# Reading the interface of a minibinder and an MmcQ/YjbR protein

The binder covers a patch of strands and loops on an MmcQ/YjbR family DNA-binding protein from Bacillota, where aromatic and aliphatic side chains lie among charged and polar ones. It is a 72-residue minibinder that meets this surface with its third and fourth helices and the loop between them. All structures and outcomes here are computed predictions, untested by experiment.

Target sequence: MERGEIFREIEKFGGAVYDHPFEEDAETAVLRHAHTRRWFGVWIRVPKRYFGEGEGGEFCLNVKCPPDLSAALRQNYAAVLPAWHMNKLHWVTLRLHGDLPDGEIAQLLRLSYDMTLPRRQPRPPFG

Starting binder, the first baseline: QSLEEILENRIKETEDPEKKKALKKLLKLVKKIKKKHGEKALKEFSKFILLAAQSSEEDIEDHIKDLEEEFQ

The predicted pose of the binder on its target:
Amino acid sequence: MERGEIFREIEKFGGAVYDHPFEEDAETAVLRHAHTRRWFGVWIRVPKRYFGEGEGGEFCLNVKCPPDLSAALRQNYAAVLPAWHMNKLHWVTLRLHGDLPDGEIAQLLRLSYDMTLPRRQPRPPFG
Amino acid sequence: QSLEEILENRIKETEDPEKKKALKKLLKLVKKIKKKHGEKALKEFSKFILLAAQSSEEDIEDHIKDLEEEFQ
Repeated sequence: MERGEIFREIEKFGGAVYDHPFEEDAETAVLRHAHTRRWFGVWIRVPKRYFGEGEGGEFCLNVKCPPDLSAALRQNYAAVLPAWHMNKLHWVTLRLHGDLPDGEIAQLLRLSYDMTLPRRQPRPPFG
Repeated sequence: QSLEEILENRIKETEDPEKKKALKKLLKLVKKIKKKHGEKALKEFSKFILLAAQSSEEDIEDHIKDLEEEFQ
């Protein structure tokens, strides 16, 4: 799944944007709620040494994920790893060109977005 | 410039009282983690700690919770 495809997927959420907040790293993209500015994903270059694969880097996607689902995904997919540079209980690193299908990546993006929405809903106009 | 110095400057620059309060809370946590677990343990998280410091109060509070869970 390519960077452009990730940005098109989050556009479908209706409330998501991205930015490049690091002056020394123009490549890292942070995926945010447009209104609250909360993070739900990060497209970031991960050193291949993190995967035990030698030199260089690979662009991956960090997303928020429930701990039980994270554990199951990490057991079933080589492309799902403990989060690089983030809390490893609630975040995962997704390799975008491995054994995790693009449809599953899109679903995990949506899940991370939904998990970072405000918990309280506005009350109905009456009642 | 150390992580703590950057956070201290950010607190000084921040006018919003709620964001300033959240930043002070983050700085206290960073100092506690450094003292208990060492500076090397924080290095992995420093990029996103600095990002949170430039972001909304809600992002700062989320990151505080994430760090608390990571380091107890």

## Helix 3, the loop and the interface edges

Binder Leu51, in helix 3, rests against target Pro21, Phe22, Val30 and Trp39. Is p.Leu51Tyr predicted to favour or disfavour binding?

Result: It disfavours predicted binding. No reliable pose emerges; the larger, hydroxyl-bearing ring may fit this nonpolar patch poorly.

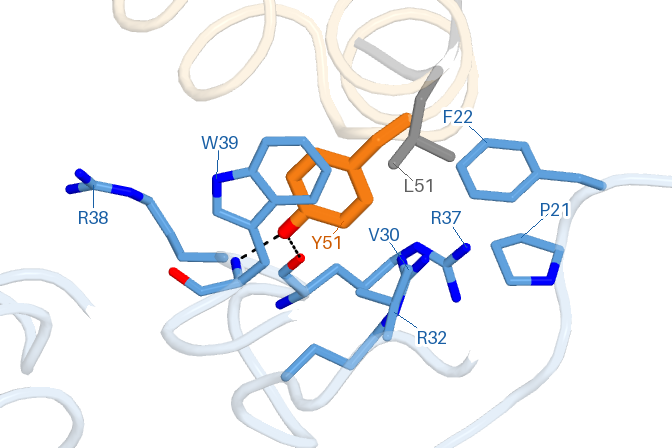
The p.Leu51Tyr site, with the old side chain gray, the new one orange and target residues, including Phe22, Val30 and Trp39, blue. Only one of the repeated predictions is pictured each time, with dashes for its possible hydrogen bonds; the text counts only contacts that most of the models share.

Binder Ser55, in the loop, hydrogen-bonds to target Arg32. Is the p.Ser55Glu mutant expected to bind worse?

Result: No, about equally in the model. Glu55 touches and hydrogen-bonds to target Trp39 while binder Asp59 lets go of it, perhaps an even trade.

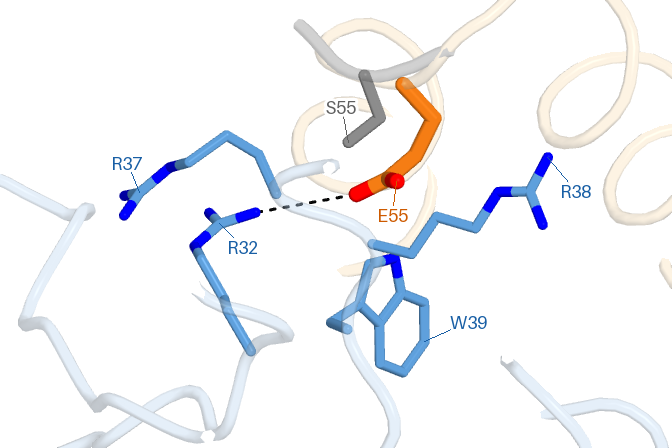
Substitution p.Ser55Glu beside target Arg32, Arg38 and Trp39.

Binder Glu69, in helix 4, touches and hydrogen-bonds to target His90. Could p.Glu69Trp give a tighter predicted hold?

Result: No, the modelled hold stays similar. The tryptophan finds no lasting partner, suggesting that the original contact contributes little.

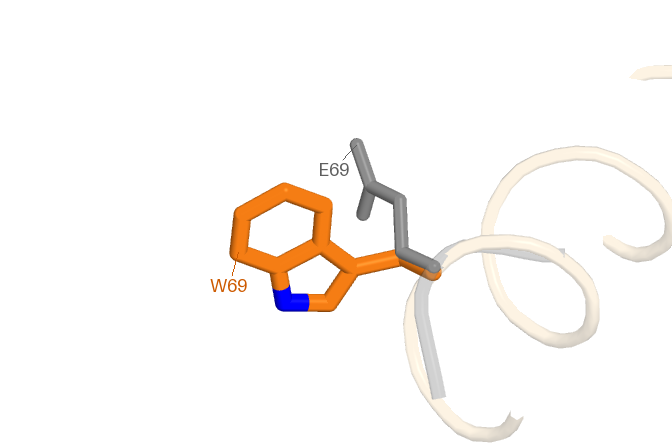
Substitution p.Glu69Trp, with no target residue near enough to draw.

If p.Leu51Asn replaced the leucine lying against target Pro21, Phe22, Val30 and Trp39, would it be worth keeping?

Result: No, predicted binding declines sharply. The binder cannot be placed reliably, plausibly because a small polar amide cannot replace leucine's hydrophobic contact.

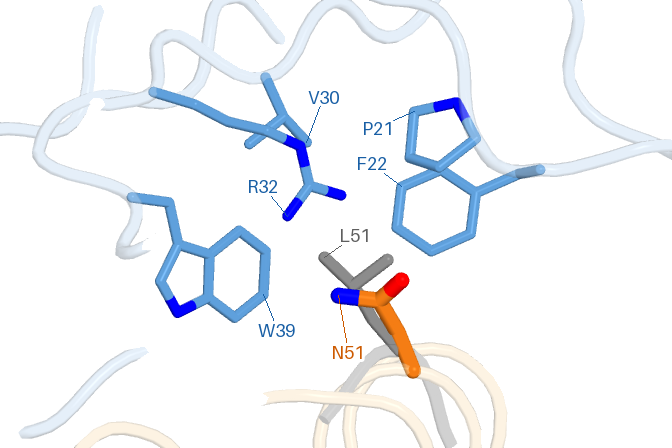
Substitution p.Leu51Asn among target Pro21, Phe22, Val30 and Trp39.

## Facing the target's His85 loop

Binder Glu44, in helix 3, touches target His85, hydrogen-bonds to it through the binder backbone and pairs with target Lys88. Does p.Glu44Asp favour or disfavour modelled binding?

Result: It is predicted to do neither. Asp44 keeps the His85 contacts but loses the salt bridge, which seems dispensable.

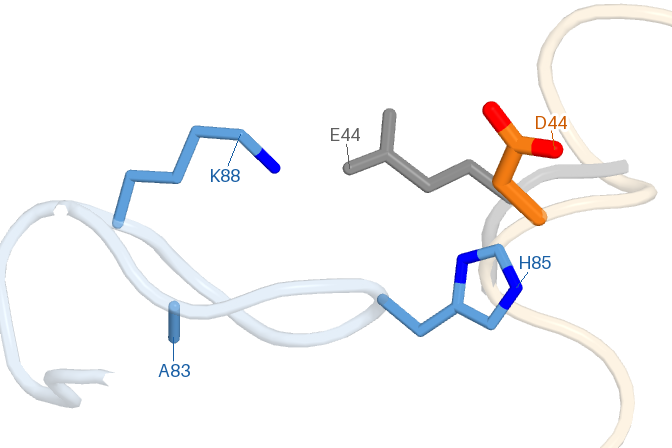
Substitution p.Glu44Asp near target His85 and Lys88.

Binder Glu70, in helix 4, hydrogen-bonds to target Asn87 and the Lys88 backbone. Is the p.Glu70Asp mutant expected to bind worse?

Result: No, computed binding is about equal. The binder shifts and Asp70 forms a salt bridge with Lys88, possibly offsetting the lost bonds.

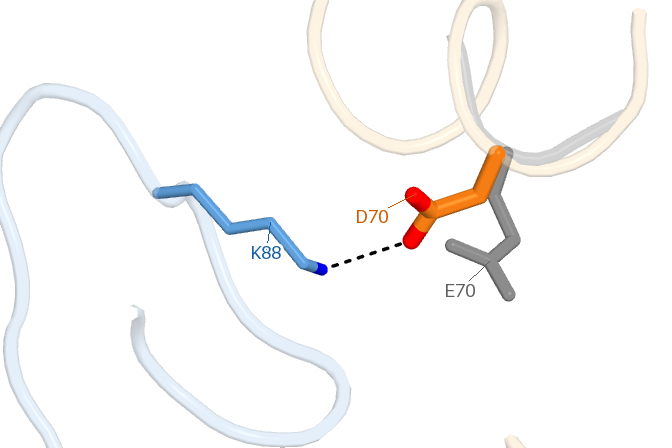
Substitution p.Glu70Asp beside target Lys88.

Binder His63, in helix 4, leans on target Trp39. Could p.His63Gln tighten the predicted hold?

Result: Yes, the modelled hold is much tighter, and this mutant becomes the baseline. Gln63 hydrogen-bonds to the target His85 backbone. The binder resettles, its Phe48 leaving target Trp39 and Val42 and meeting Trp84. The flexible amide may anchor a better-fitting pose.

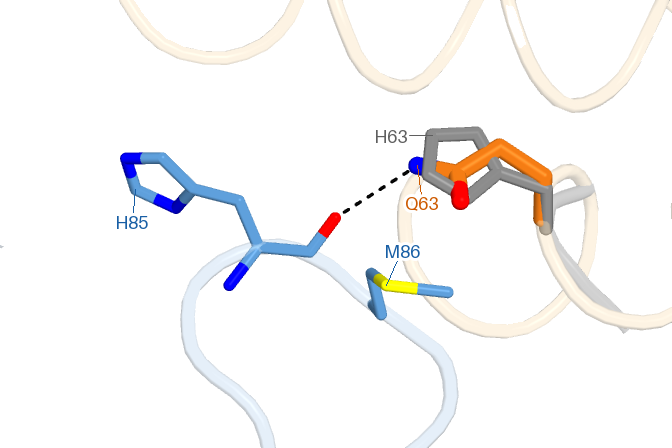
Substitution p.His63Gln beside target His85 and Met86.

## Around the target's aromatic and charged residues

Binder Ser55 now hydrogen-bonds to target Arg38. Would p.Ser55Glu be worth keeping on this baseline?

Result: No, predicted binding declines. Glu55 pairs with Arg38 and contacts target Trp39, but binder Glu44, Ser56 and Asp62 lose hydrogen bonds, which may outweigh the gain.

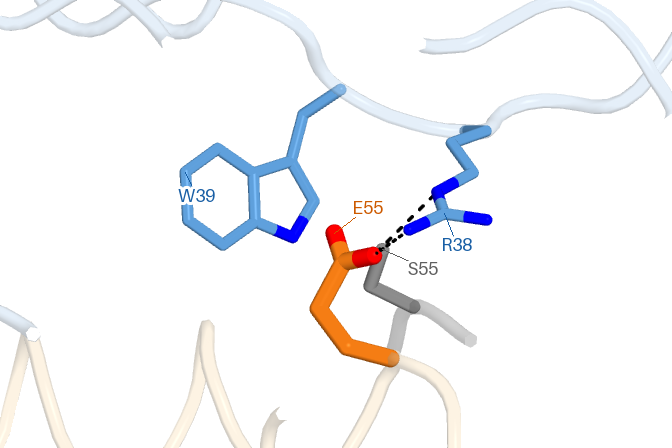
Substitution p.Ser55Glu with target Arg38 and Trp39.

Binder Phe45, in helix 3, touches target His85, whose backbone bonds to binder Gln63. Does p.Phe45Tyr + p.Gln63Phe favour or disfavour modelled binding?

Result: The pair disfavours predicted binding. Tyr45 stays against His85, while Phe63 lies against target Trp39. Losing the glutamine's bond is a plausible cause, though neither substitution is isolated.

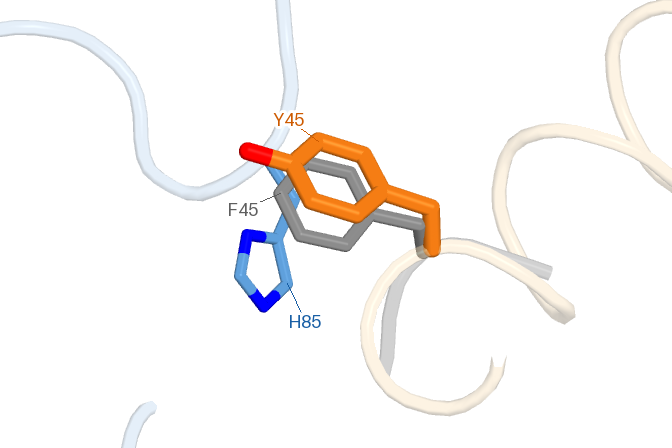
Substitution p.Phe45Tyr beside target His85.

Binder Ser55 bonds to target Arg38, and binder Glu58, in helix 4, pairs with target Lys64. Is p.Ser55Glu + p.Glu58Tyr expected to bind worse?

Result: Yes, far worse in the model. Glu55 pairs with both basic residues, Tyr58 has no stable partner, and binder Leu51 leaves target Phe22. Removing an acid from this positive region may compound the cost of Glu55 on this baseline.

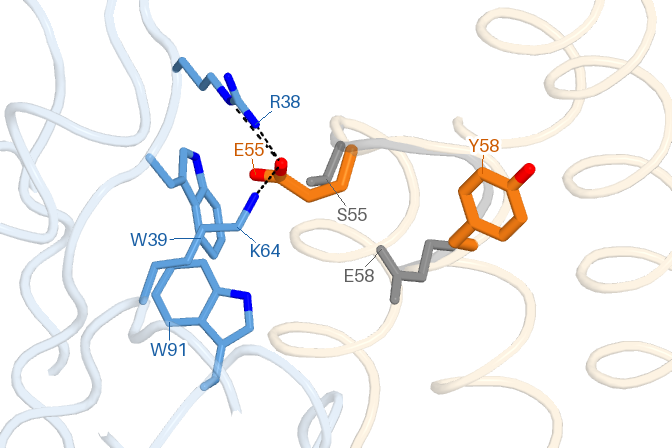
Substitutions p.Ser55Glu + p.Glu58Tyr near target Arg38, Trp39 and Lys64.

Binder Lys47, in helix 3, lies along target Phe22 and Asp25, forming a salt bridge with the latter. Could p.Lys47Arg tighten the predicted hold?

Result: No, the computed hold is looser. Arg47 keeps the bridge, but binder Phe48 loses target Trp84 and binder Leu51 loses Phe22. The broader charged group may disturb neighbouring packing.

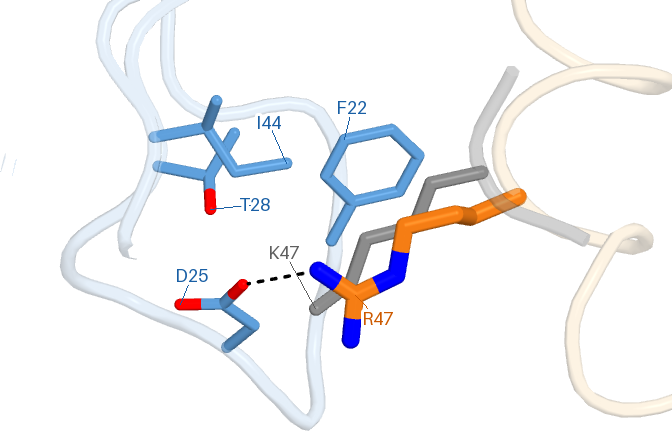
Substitution p.Lys47Arg near target Phe22 and Asp25.

If p.Ser55Leu replaced the loop serine that bonds to target Arg38, would it be worth keeping?

Result: Yes, predicted binding improves, and Leu55 joins Gln63 in the baseline. Binder Leu55 and Ala52 settle against target Trp39, and binder Glu58 gains a salt bridge to Arg38. Covering the indole ring probably helps.

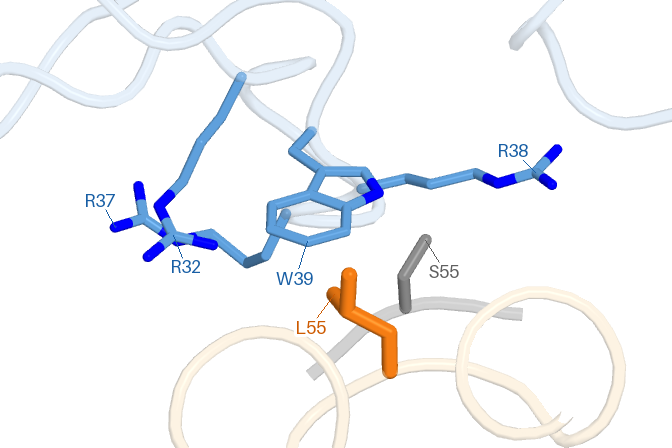
Substitution p.Ser55Leu beside target Arg38 and Trp39.

## Across both helices and the connecting loop

Binder Asp62, in helix 4, touches target Asn87 and hydrogen-bonds to it through the binder backbone. Does p.Asp62Glu favour or disfavour modelled binding?

Result: It strongly disfavours predicted binding. Glu62 touches target Asn87 and His90, but binder Glu58 loses its salt bridges and binder Gln63 its hydrogen bond. The extra length may unseat these neighbours.

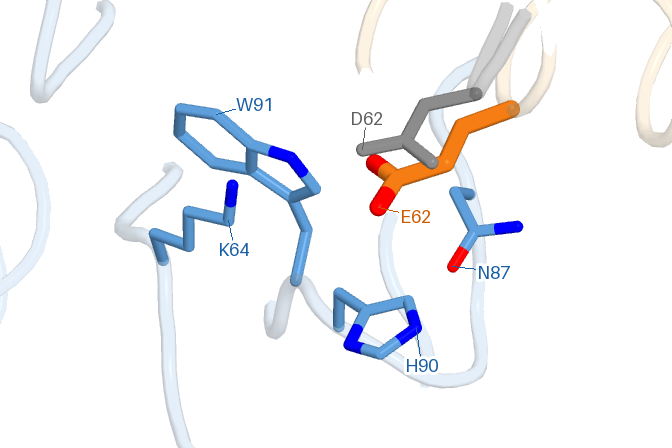
Substitution p.Asp62Glu near target Lys64, Asn87 and His90.

Binder Phe45 touches target His85, and binder Leu51 meets target Pro21, Phe22, Val30 and Trp39. Is p.Phe45Tyr + p.Leu51Met expected to bind worse?

Result: Yes, predicted binding is far worse. No dependable pose emerges, so contacts cannot show which substitution is responsible.

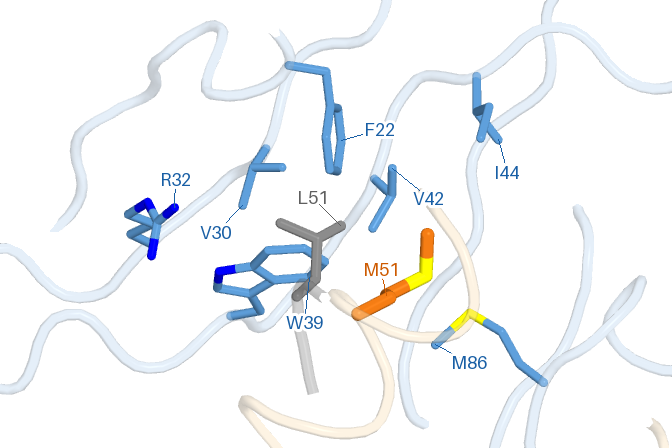
Substitution p.Leu51Met among target Phe22, Val30 and Trp39.

Could p.Phe45Leu, which removes the binder ring lying against target His85, tighten the predicted hold?

Result: No, the modelled hold is much looser. Leu45 still touches His85, but the binder moves and its Glu58 salt bridges break. An aromatic ring here may help set the pose.

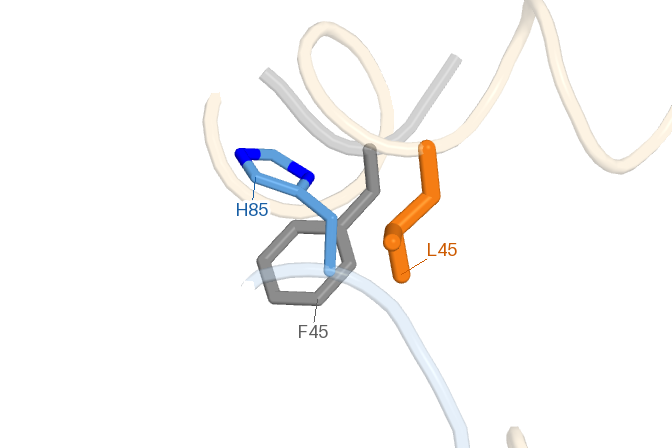
Substitution p.Phe45Leu beside target His85.

Binder Leu51 occupies the patch around target Val30, and binder Asp62 contacts target Asn87. Would p.Leu51Met + p.Asp62Glu be worth keeping?

Result: No, predicted binding declines steeply. Met51 retains leucine's partners and Glu62 pairs with target Lys64, but binder Glu58 and Gln63 lose their bonds. This echoes p.Asp62Glu alone, so methionine need not be the cause.

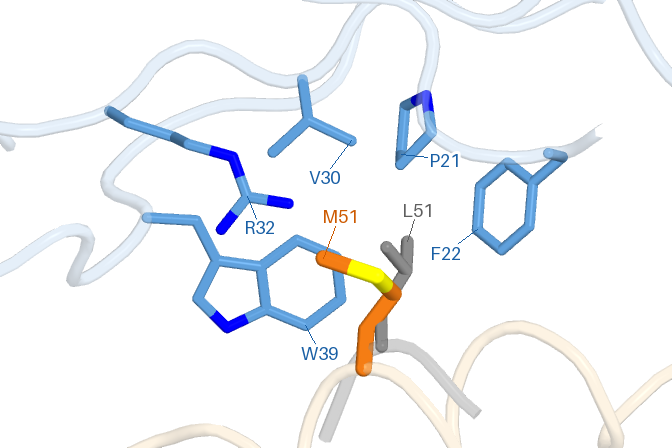
Substitution p.Leu51Met with target Pro21, Phe22, Val30 and Trp39.

Binder Glu44 touches and hydrogen-bonds to target His85, while binder Glu58 pairs with target Arg38 and Lys64. Does p.Glu44Arg + p.Glu58Arg favour or disfavour modelled binding?

Result: The pair disfavours predicted binding. In an altered pose, Arg44 approaches target Lys88 and Arg58 approaches target Arg38 and Arg119. Repulsion between positive charges is the likely reason.

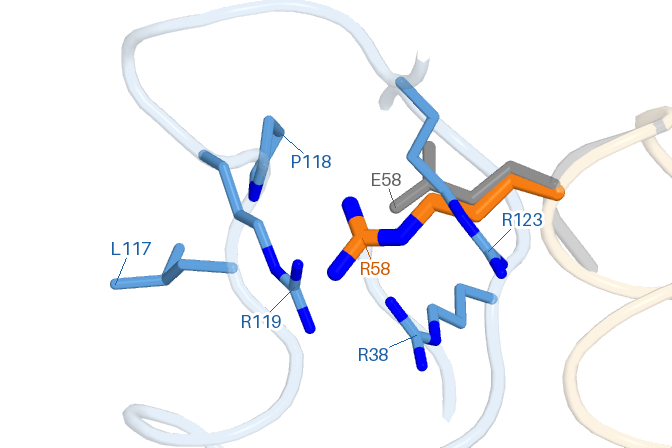
Substitution p.Glu58Arg near target Arg38 and Arg119.

Binder Phe45 rests against target His85, and binder Leu55 against target Trp39. Is p.Phe45Tyr + p.Leu55Glu expected to bind worse?

Result: No, far better in the model, and both substitutions are kept. Tyr45 adds a hydrogen bond to the His85 backbone. Glu55 touches Trp39, bonds to its backbone and pairs with target Arg32, although binder Glu58 loses its bridges. Both residues appear in earlier mutants that bring no gain, so the benefit probably depends on their combination or surroundings.

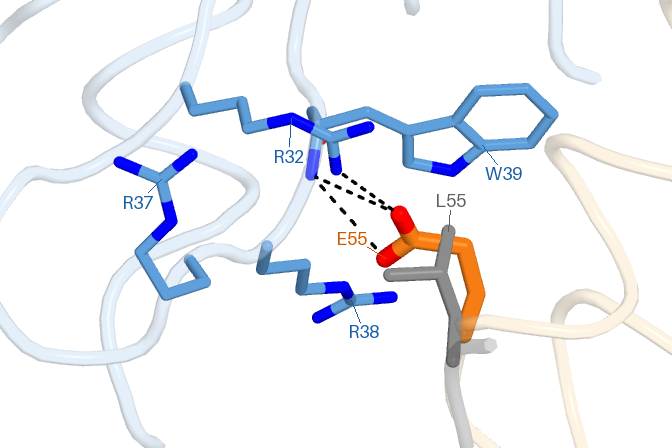
Substitution p.Leu55Glu beside target Arg32 and Trp39.

## The whole interface

The best design carries p.Phe45Tyr + p.Ser55Glu + p.His63Gln relative to the start and is predicted to bind far better.

Final binder: QSLEEILENRIKETEDPEKKKALKKLLKLVKKIKKKHGEKALKEYSKFILLAAQESEEDIEDQIKDLEEEFQ

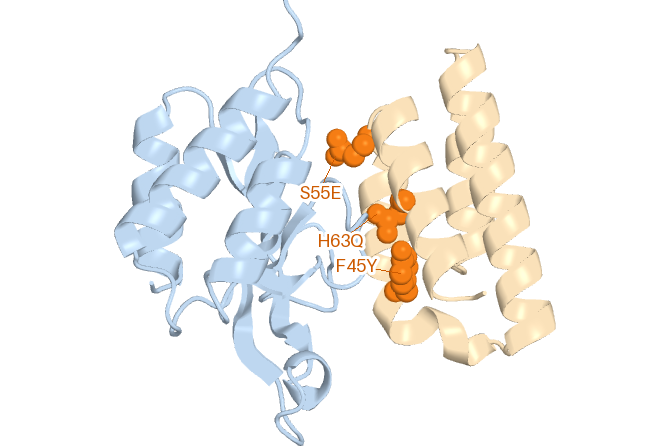
The final complex, with the target pale blue, the binder pale orange and the side chains that differ from the start as orange spheres.

The predictions favour a hydrophobic centre on helix 3. Binder Phe48 meets target Ile44, Trp84, His85 and Met86, while binder Leu51 covers target Pro21, Phe22, Val30, Trp39 and Val42. Beside this centre, they favour an aromatic ring at binder position 45 and glutamine at 63, with Tyr45 and Gln63 both bonding to the target His85 backbone.

Around the rim, the favoured design offers complementary charges. Binder Lys47 faces target Asp25, and binder Glu55, Asp59, Asp66 and Glu70 face the target's basic Arg32, Arg38, Lys64 and Lys88. Binder position 55 depends on context: leucine helps as a single substitution, whereas glutamate is favoured only alongside Tyr45.

In the binder, the predictions argue against tyrosine or asparagine at 51, leucine at 45, and arginines at 44 and 58 together. Even keeping the charge is no guarantee, since both Arg47 and Glu62 weaken predicted binding.